The target is a zinc finger/thioredoxin putative domain-containing protein from Rhodospirillales.

Target sequence: MAMLVLSVVEEADVNGREILSTGISMVGLGGDDVVCGRCGREMMSQVPIRTMQATLLYRCEGCGALNEVPPDAES

Starting nanobody, numbered sequentially along the chain: QVQLVESGGGLVQAGGSLRLSCAASGLTLSGSTTGWFRQAPGKEREFVAAIFLGGNIFYADSVKGRFTISRDNSKNTQYLQMNSLKPEDTAVYYCAARDVSGYNSKDSPVYWGQGTQVTVSS

Co-folded model of the target and the binder:
Amino acid sequence: MAMLVLSVVEEADVNGREILSTGISMVGLGGDDVVCGRCGREMMSQVPIRTMQATLLYRCEGCGALNEVPPDAES
Amino acid sequence: QVQLVESGGGLVQAGGSLRLSCAASGLTLSGSTTGWFRQAPGKEREFVAAIFLGGNIFYADSVKGRFTISRDNSKNTQYLQMNSLKPEDTAVYYCAARDVSGYNSKDSPVYWGQGTQVTVSS
């Protein structure tokens, strides 16, 4: 398991993608610890984000940034 | 003491449907992150779907639109409805859960069921 830094997405680039707010309760069943690309706040812990829906965007509840999984995320 | 028991697997033709069940004891699913994983022969176990505390639901891209995860808290049971099945969905399906209601939820163990075989024939 590793820390994955997400890529910040501009509001204009949402392109109809679903946006999910990732409150403090996002503890998964194994996988990466996921941090916001703008502020570094942990958004999700132990989540298999690389195999989850590629079209989701994740809003950081700390700074409000939109984030997406980077295409070349470290494994 | 924690036990997760899967059922509902079997053999089905491509295009068909199955509903998997996972009954839990010793752990309360409503306070847990719960989900399904699968493992095909010769492959690593892969994520299928999960329900997080607070109700957020996530699917793998390969199953979105075809599979639906749900939970009946009164029966302490979660389900995976699998529609439009393909031969590529053939795998052992595992129920998984982690109690996340406590202060240090990241330190809680993940519990796994024994798995149920799903075989989709072409």

Every structure described here, and every gain, loss or tie in binding, is computed rather than measured.

Trial 1 puts valine in place of Thr33 in the binder's CDR1 and tyrosine in place of Phe52 in CDR2. The pair is likely neutral for binding, relative to the starting design. Valine stays against target Gly28 and Leu29 but lacks the hydroxyl that bonded to the Val27 backbone. Tyrosine keeps the ring's contacts with target Met26, Val27, Gly28 and Val47 and adds Met52, so gains may offset losses. The starting design remains the reference.

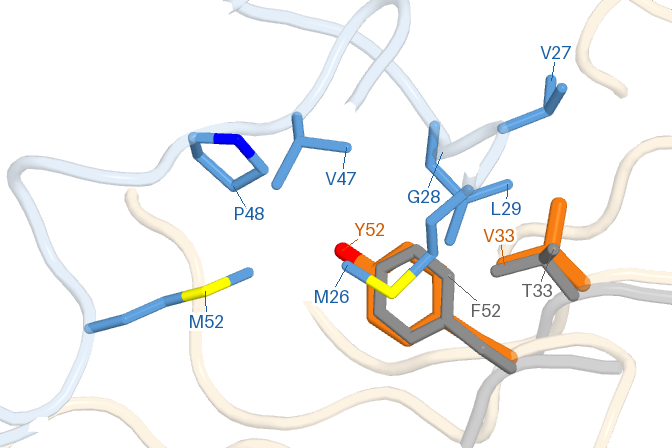
Valine at 33 and tyrosine at 52 near target Met26 to Leu29, Val47 and Met52, with old side chains gray, new ones orange and target residues blue. Throughout, dashed lines are the polar contacts of just the one model drawn; only those that persist from model to model count as bonds in the text.

In trial 2, tyrosine in place of Arg98 in CDR3 yields a binder predicted to grip far less firmly than the reference. Arginine lies against target Val27 and hydrogen-bonds to the Gly28 backbone and Gln46. The variant has no reliable modelled placement, but a rigid phenol is plausibly a poor substitute for a long, flexible donor of several hydrogen bonds.

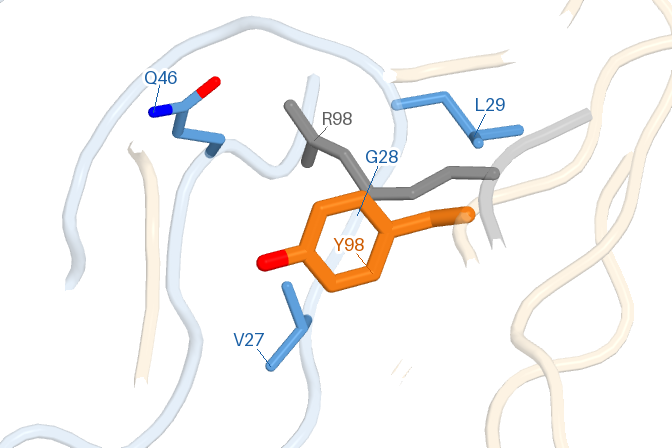
Tyrosine at 98 beside target Val27, Gly28 and Gln46.

Trial 3 tries methionine in place of Phe58 in CDR2, and predicted affinity increases. Methionine keeps the contacts with target Leu20, Met52 and Tyr58 while giving up Met26. A slimmer, flexible chain may settle into this hydrophobic patch more easily than a ring. This design becomes the reference.

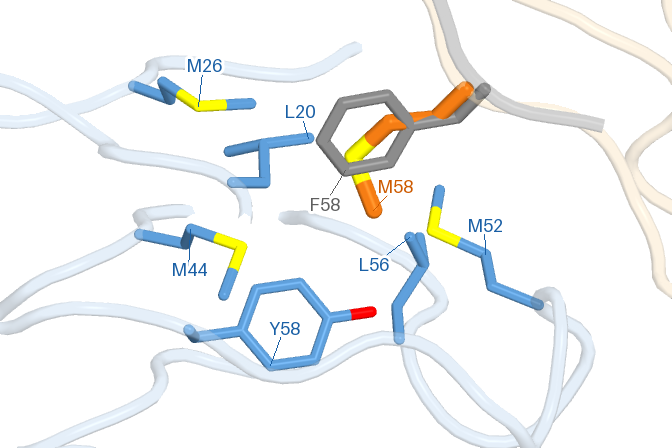
Methionine at 58 among target Leu20, Met26, Met52 and Tyr58.

The trial 4 mutant, with asparagine in place of Phe52, should bind far less avidly than the reference. The ring covered target Met26, Val27, Gly28 and Val47, whereas the small amide only grazes Met26. Binder Asn56 also loses its bond to the target's Ser21 backbone, and Met58 leaves target Leu20 and Tyr58, suggesting that the ring steadies its CDR2 neighbours.

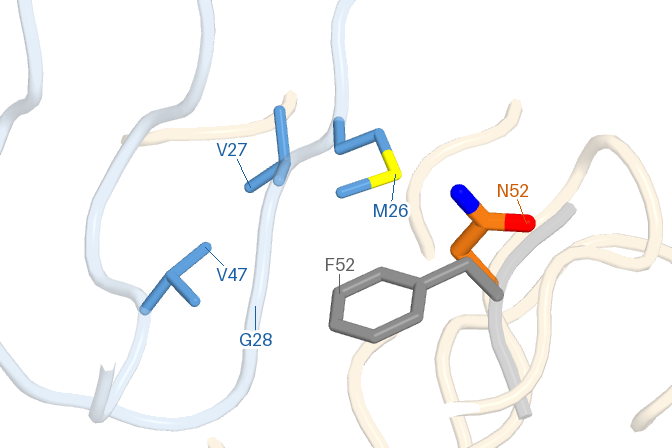
Asparagine at 52 facing target Met26, Val27, Gly28 and Val47.

With histidine in place of Asn56 in CDR2 and asparagine in place of Lys106 in CDR3, binding in trial 5 is likely to be poorer. Histidine retains target Met26 but loses Leu20 and the Ser21 backbone bond. Asn106 trades a salt bridge with target Glu42 for a hydrogen bond to Ser45. Either mutation could be responsible.

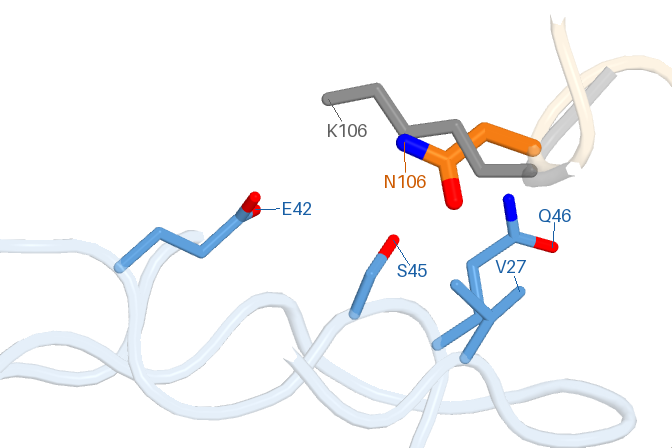
Asparagine at 106 near target Glu42, Ser45 and Gln46.

For aspartate in place of Asn56, trial 6, the computed verdict is worsened binding. Aspartate still touches target Leu20 but loses Met26 and the Ser21 backbone bond. Unlike an amide, a carboxylate cannot donate a hydrogen bond, which may be the cost in this setting.

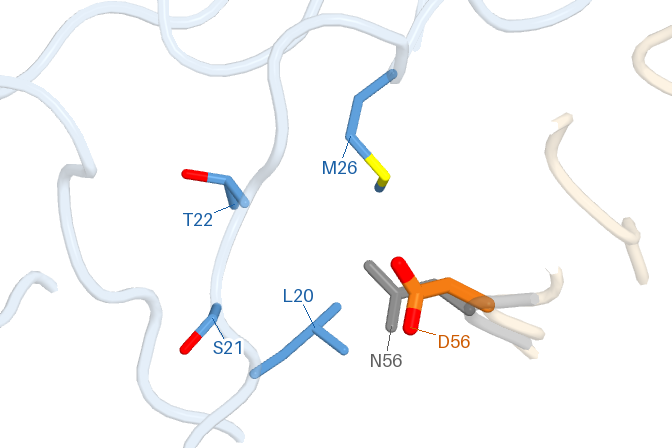
Aspartate at 56 beside target Leu20, Ser21 and Met26.

Trial 7 combines tryptophan in place of Asn56 with leucine in place of Arg98, and is likely very detrimental to binding. The complex cannot be modelled with confidence. Leucine cannot supply arginine's bonds to target Gly28 and Gln46, and tryptophan may be too bulky beside Leu20 and Met26, though the effects cannot be separated.

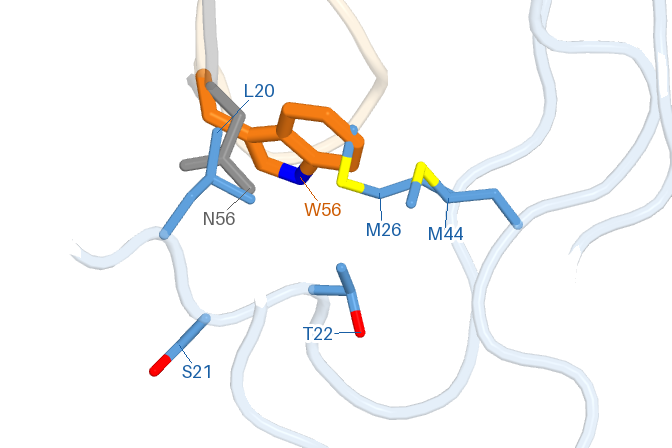
Tryptophan at 56, laid onto the reference pose, near target Leu20, Ser21 and Met26.

In trial 8, arginine in place of Leu53 and valine in place of Met58, both in CDR2, yield a binder expected to grip more firmly. Position 53 has no lasting contact with the target before or after. Valine keeps only target Met52, releasing Leu20 and Tyr58. The contacts do not explain the gain, although a compact residue at 58 may let the binder seat better. Both mutations enter the reference.

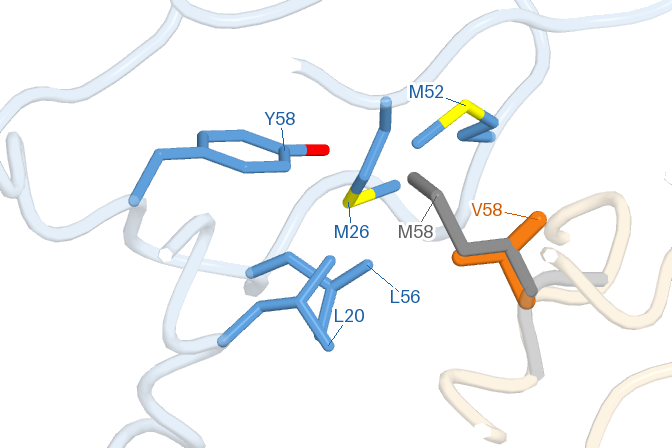
Valine at 58 with target Leu20, Met26, Met52 and Tyr58.

Trial 9 puts isoleucine in place of both Thr33 and Val58, and predicted affinity falls sharply. Ile33 touches target Val27 but forfeits the hydrogen bond to its backbone. Ile58 adds target Leu20 and Met26, while binder Asn56 loses Met26. The extra bulk at either position may crowd the interface despite adding contacts.

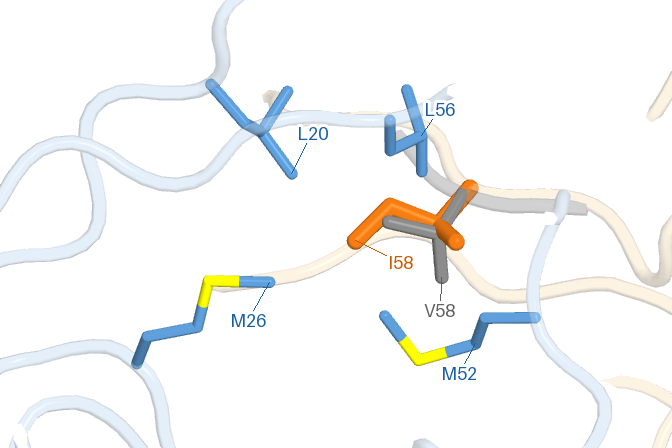
Isoleucine at 58 among target Leu20, Met26 and Met52.

The trial 10 mutant, with glutamate in place of Thr33 and isoleucine in place of Val110 in CDR3, should bind much less avidly. Ile110 meets target Leu29 just as valine did. Glu33 loses the target's Val27 backbone bond and Gly28 contact, and binder Phe52 slips off Val27 and Val47. A charge against this nonpolar loop is the likelier culprit, though it is not tested alone.

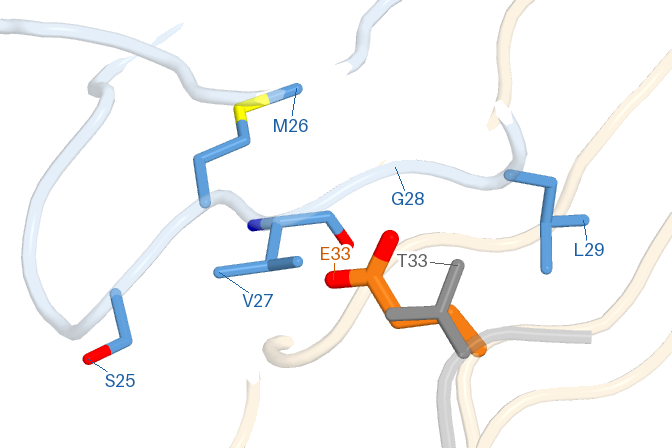
Glutamate at 33 beside target Val27, Gly28 and Leu29.

If CDR3 takes valine in place of Ala96 and glutamine in place of Lys106, as in trial 11, binding is likely to be comparable. Valine makes fuller contact with target Leu29. Glutamine keeps a backbone bond to target Gln46 but gives up Val27, Ser45 and the Glu42 salt bridge. Either the changes cancel or the bridge contributes little. The reference is unchanged.

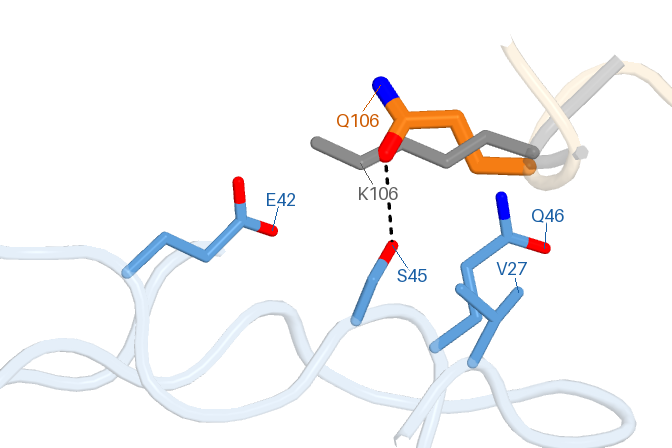
Glutamine at 106 near target Val27, Glu42, Ser45 and Gln46.

Trial 12 pairs leucine in place of Gly54 with aspartate in place of Asn56, both in CDR2, and the computed verdict is improved binding. Leucine brushes target Ser25, where glycine made no consistent contact. Aspartate again lacks the Ser21 bond but now holds both target Leu20 and Met26. Binder Arg98 gains target Val27, while Phe52 loses Gly28. Since aspartate alone was unfavorable in trial 6, its value seems to depend on its neighbours, whether Leu54 or the mutations from trial 8. The pair joins the reference.

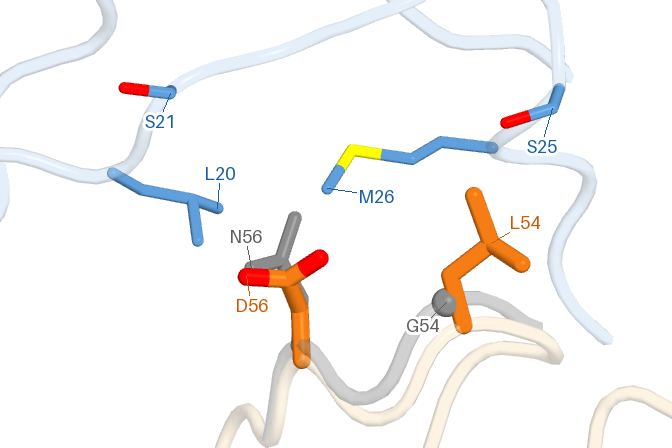
Leucine at 54 and aspartate at 56 near target Leu20, Ser21, Ser25 and Met26.

In trial 13, arginine in place of Phe52 with lysine in place of Asp56 is likely very detrimental to binding. No dependable binding arrangement emerges. The old residues lay against target Leu20, Met26, Val27 and Val47, a greasy surface that probably accommodates long, positively charged chains poorly.

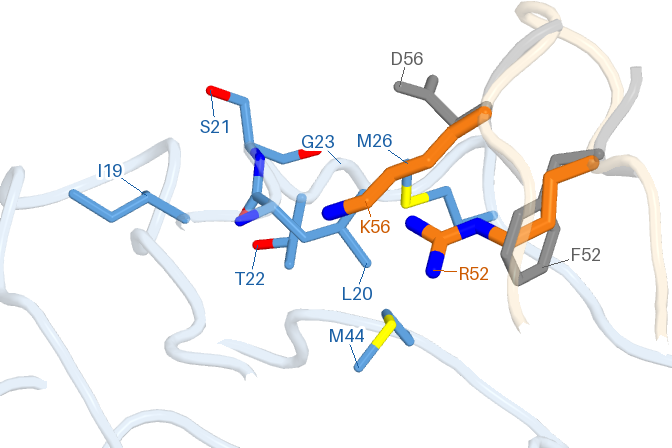
Arginine at 52 and lysine at 56, laid onto the reference pose, near target Leu20, Ser21 and Met26.

Phenylalanine in place of Val58, trial 14, yields a binder predicted to grip far less firmly. The restored ring reaches target Leu20, Met26 and Met44 as well as Met52, but binder Arg98 loses target Val27. This single mutation agrees with trial 3 and suggests that a ring here fills the patch at the expense of the overall fit.

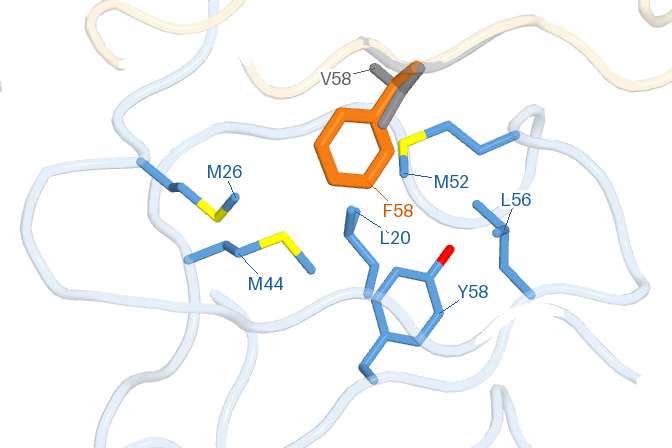
Phenylalanine at 58 among target Leu20, Met26, Met44 and Met52.

Trial 15 has tyrosine in place of Phe52 and proline in place of Val100 in CDR3, and predicted affinity drops steeply. Tyrosine keeps the ring's contacts and adds target Gly28. Proline loses target Val27, as does binder Lys106, which gains a salt bridge with target Asp33. Proline may reshape CDR3, but tyrosine could share the blame.

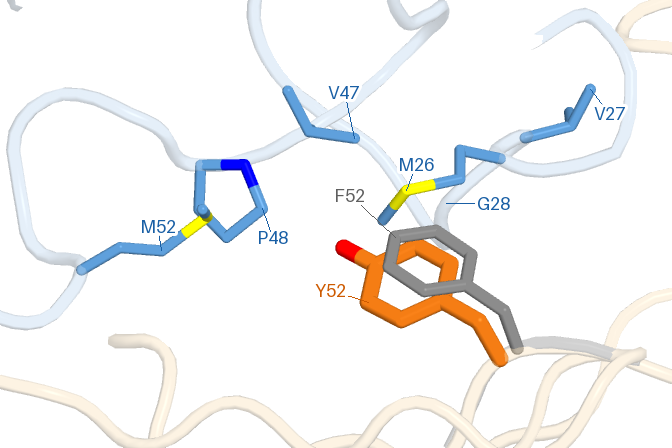
Tyrosine at 52 against target Met26, Val27, Gly28 and Val47.

The trial 16 mutant, with glutamine in place of Ala97 in CDR3, should bind about as well as the reference. Both residues only skim target Leu29, so the longer chain seems to add little. Binder Ser105 picks up target Val27 as Lys106 leaves it and pairs with target Asp33. The mutation is not carried forward.

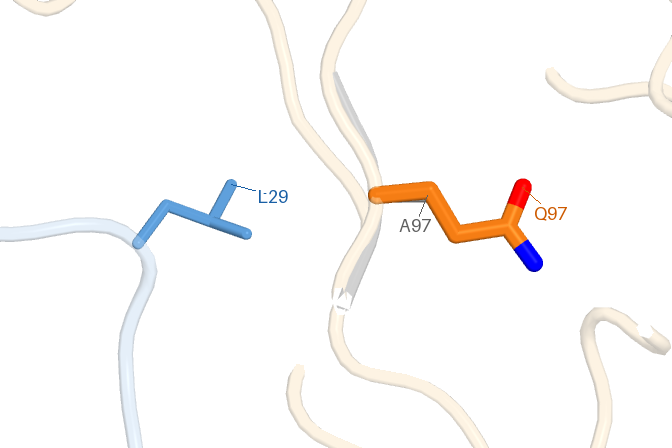
Glutamine at 97 near target Leu29.

With tyrosine in place of Phe52 and leucine in place of Val58, binding in trial 17 is likely to be much poorer. Tyrosine adds target Gly28, and leucine adds Leu20 and Met26. However, binder Tyr59 and Asp61 lose their hydrogen bonds to the backbone of target Gln53 and Ala54. The added bulk may lever this edge of the interface apart.

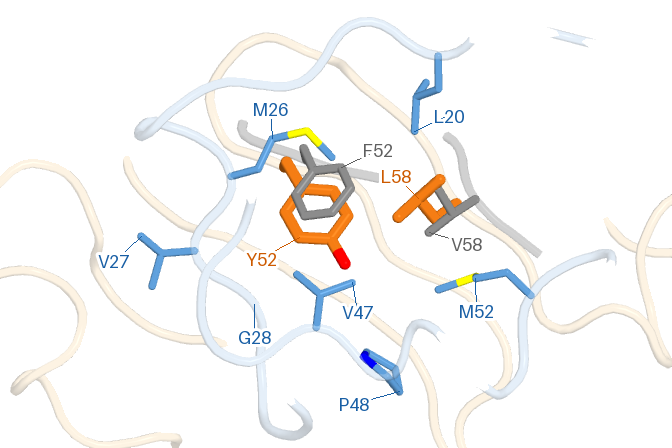
Tyrosine at 52 and leucine at 58 near target Leu20, Met26, Val27, Val47 and Met52.

For trial 18, valine in place of Gly35 in CDR1 with tyrosine in place of Arg98, the computed verdict is greatly worsened binding. Glycine lay just within reach of target Leu29, and the variant cannot be placed reliably. Tyr98 alone behaved this way in trial 2, so losing arginine's bonds to target Gly28 and Gln46 could suffice, leaving valine's effect unknown.

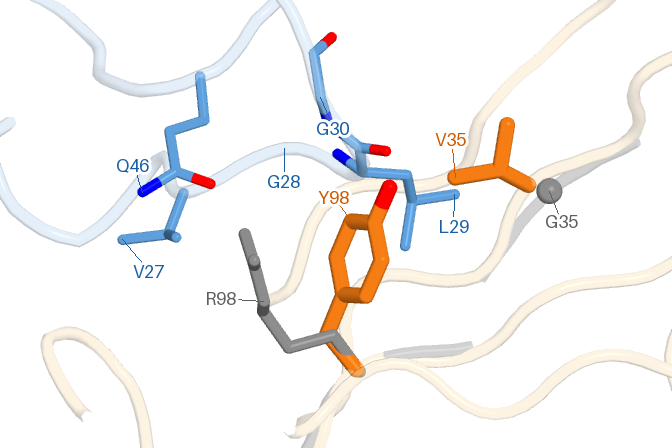
Valine at 35 and tyrosine at 98, laid onto the reference pose, near target Val27 to Gly30 and Gln46.

In trial 19, glutamine in place of Phe52 is likely very detrimental to binding. It keeps target Met26 but loses Val27 and Val47, and binder Lys64 loses a salt bridge with target Glu18. As with asparagine, an amide apparently cannot replace the ring's broad nonpolar face.

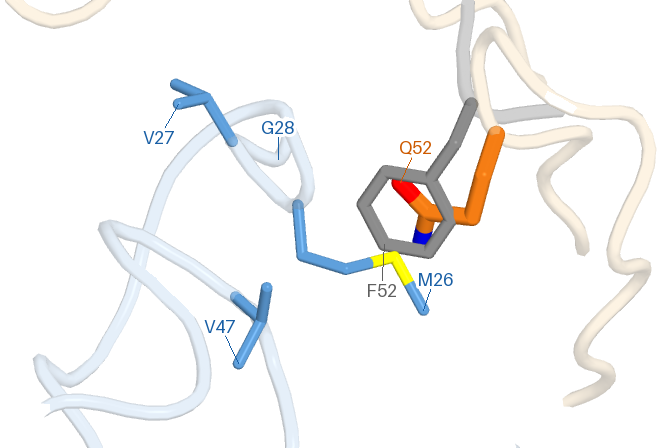
Glutamine at 52 facing target Met26, Val27, Gly28 and Val47.

The best design is the reference from trial 12, carrying Arg53, Leu54, Asp56 and Val58. It has a confidently modelled interface and is predicted to bind far better than the starting nanobody.

Final sequence: QVQLVESGGGLVQAGGSLRLSCAASGLTLSGSTTGWFRQAPGKEREFVAAIFRLGDIVYADSVKGRFTISRDNSKNTQYLQMNSLKPEDTAVYYCAARDVSGYNSKDSPVYWGQGTQVTVSS

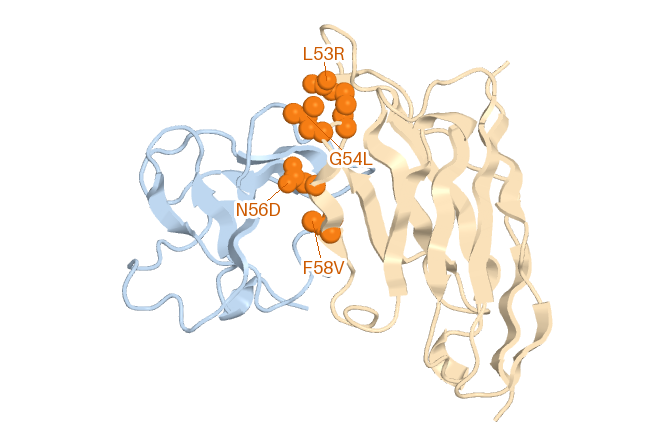
The final complex, with the target pale blue, the binder pale orange and side chains that differ from the start as orange spheres.

The predictions favor a binder that closely covers the target's Met26 to Leu29 loop. They prefer phenylalanine at binder position 52, against target Met26, Val27 and Val47, and arginine at 98, bonding to target Gly28 and Gln46. Tyrosine at 52 is tolerated in only one pairing. Position 33 appears to suit a small residue, with threonine adding a bond to the target's Val27 backbone. Binder Val100 rests on target Val27, while Phe37 and Val110 cover Leu29.

Beside target Met52, the predictions favor a compact valine at binder position 58, with the bonds from framework Tyr59 and Asp61 to target Gln53 and Ala54 left intact. Aspartate at 56 is favored only in the company of Arg53, Leu54 and Val58. Binder Lys106 pairs with target Glu42 but may be replaceable, and position 97 tolerates glutamine.

The changes to avoid, by these predictions, are amides at 52, replacement of Arg98 and a ring at 58. Charge at 33 or 52, large residues at 56, isoleucine or leucine at 58 and proline at 100 are also suspect, though each is tried only alongside another mutation. Around position 58 especially, touching more of the target does not mean better predicted binding.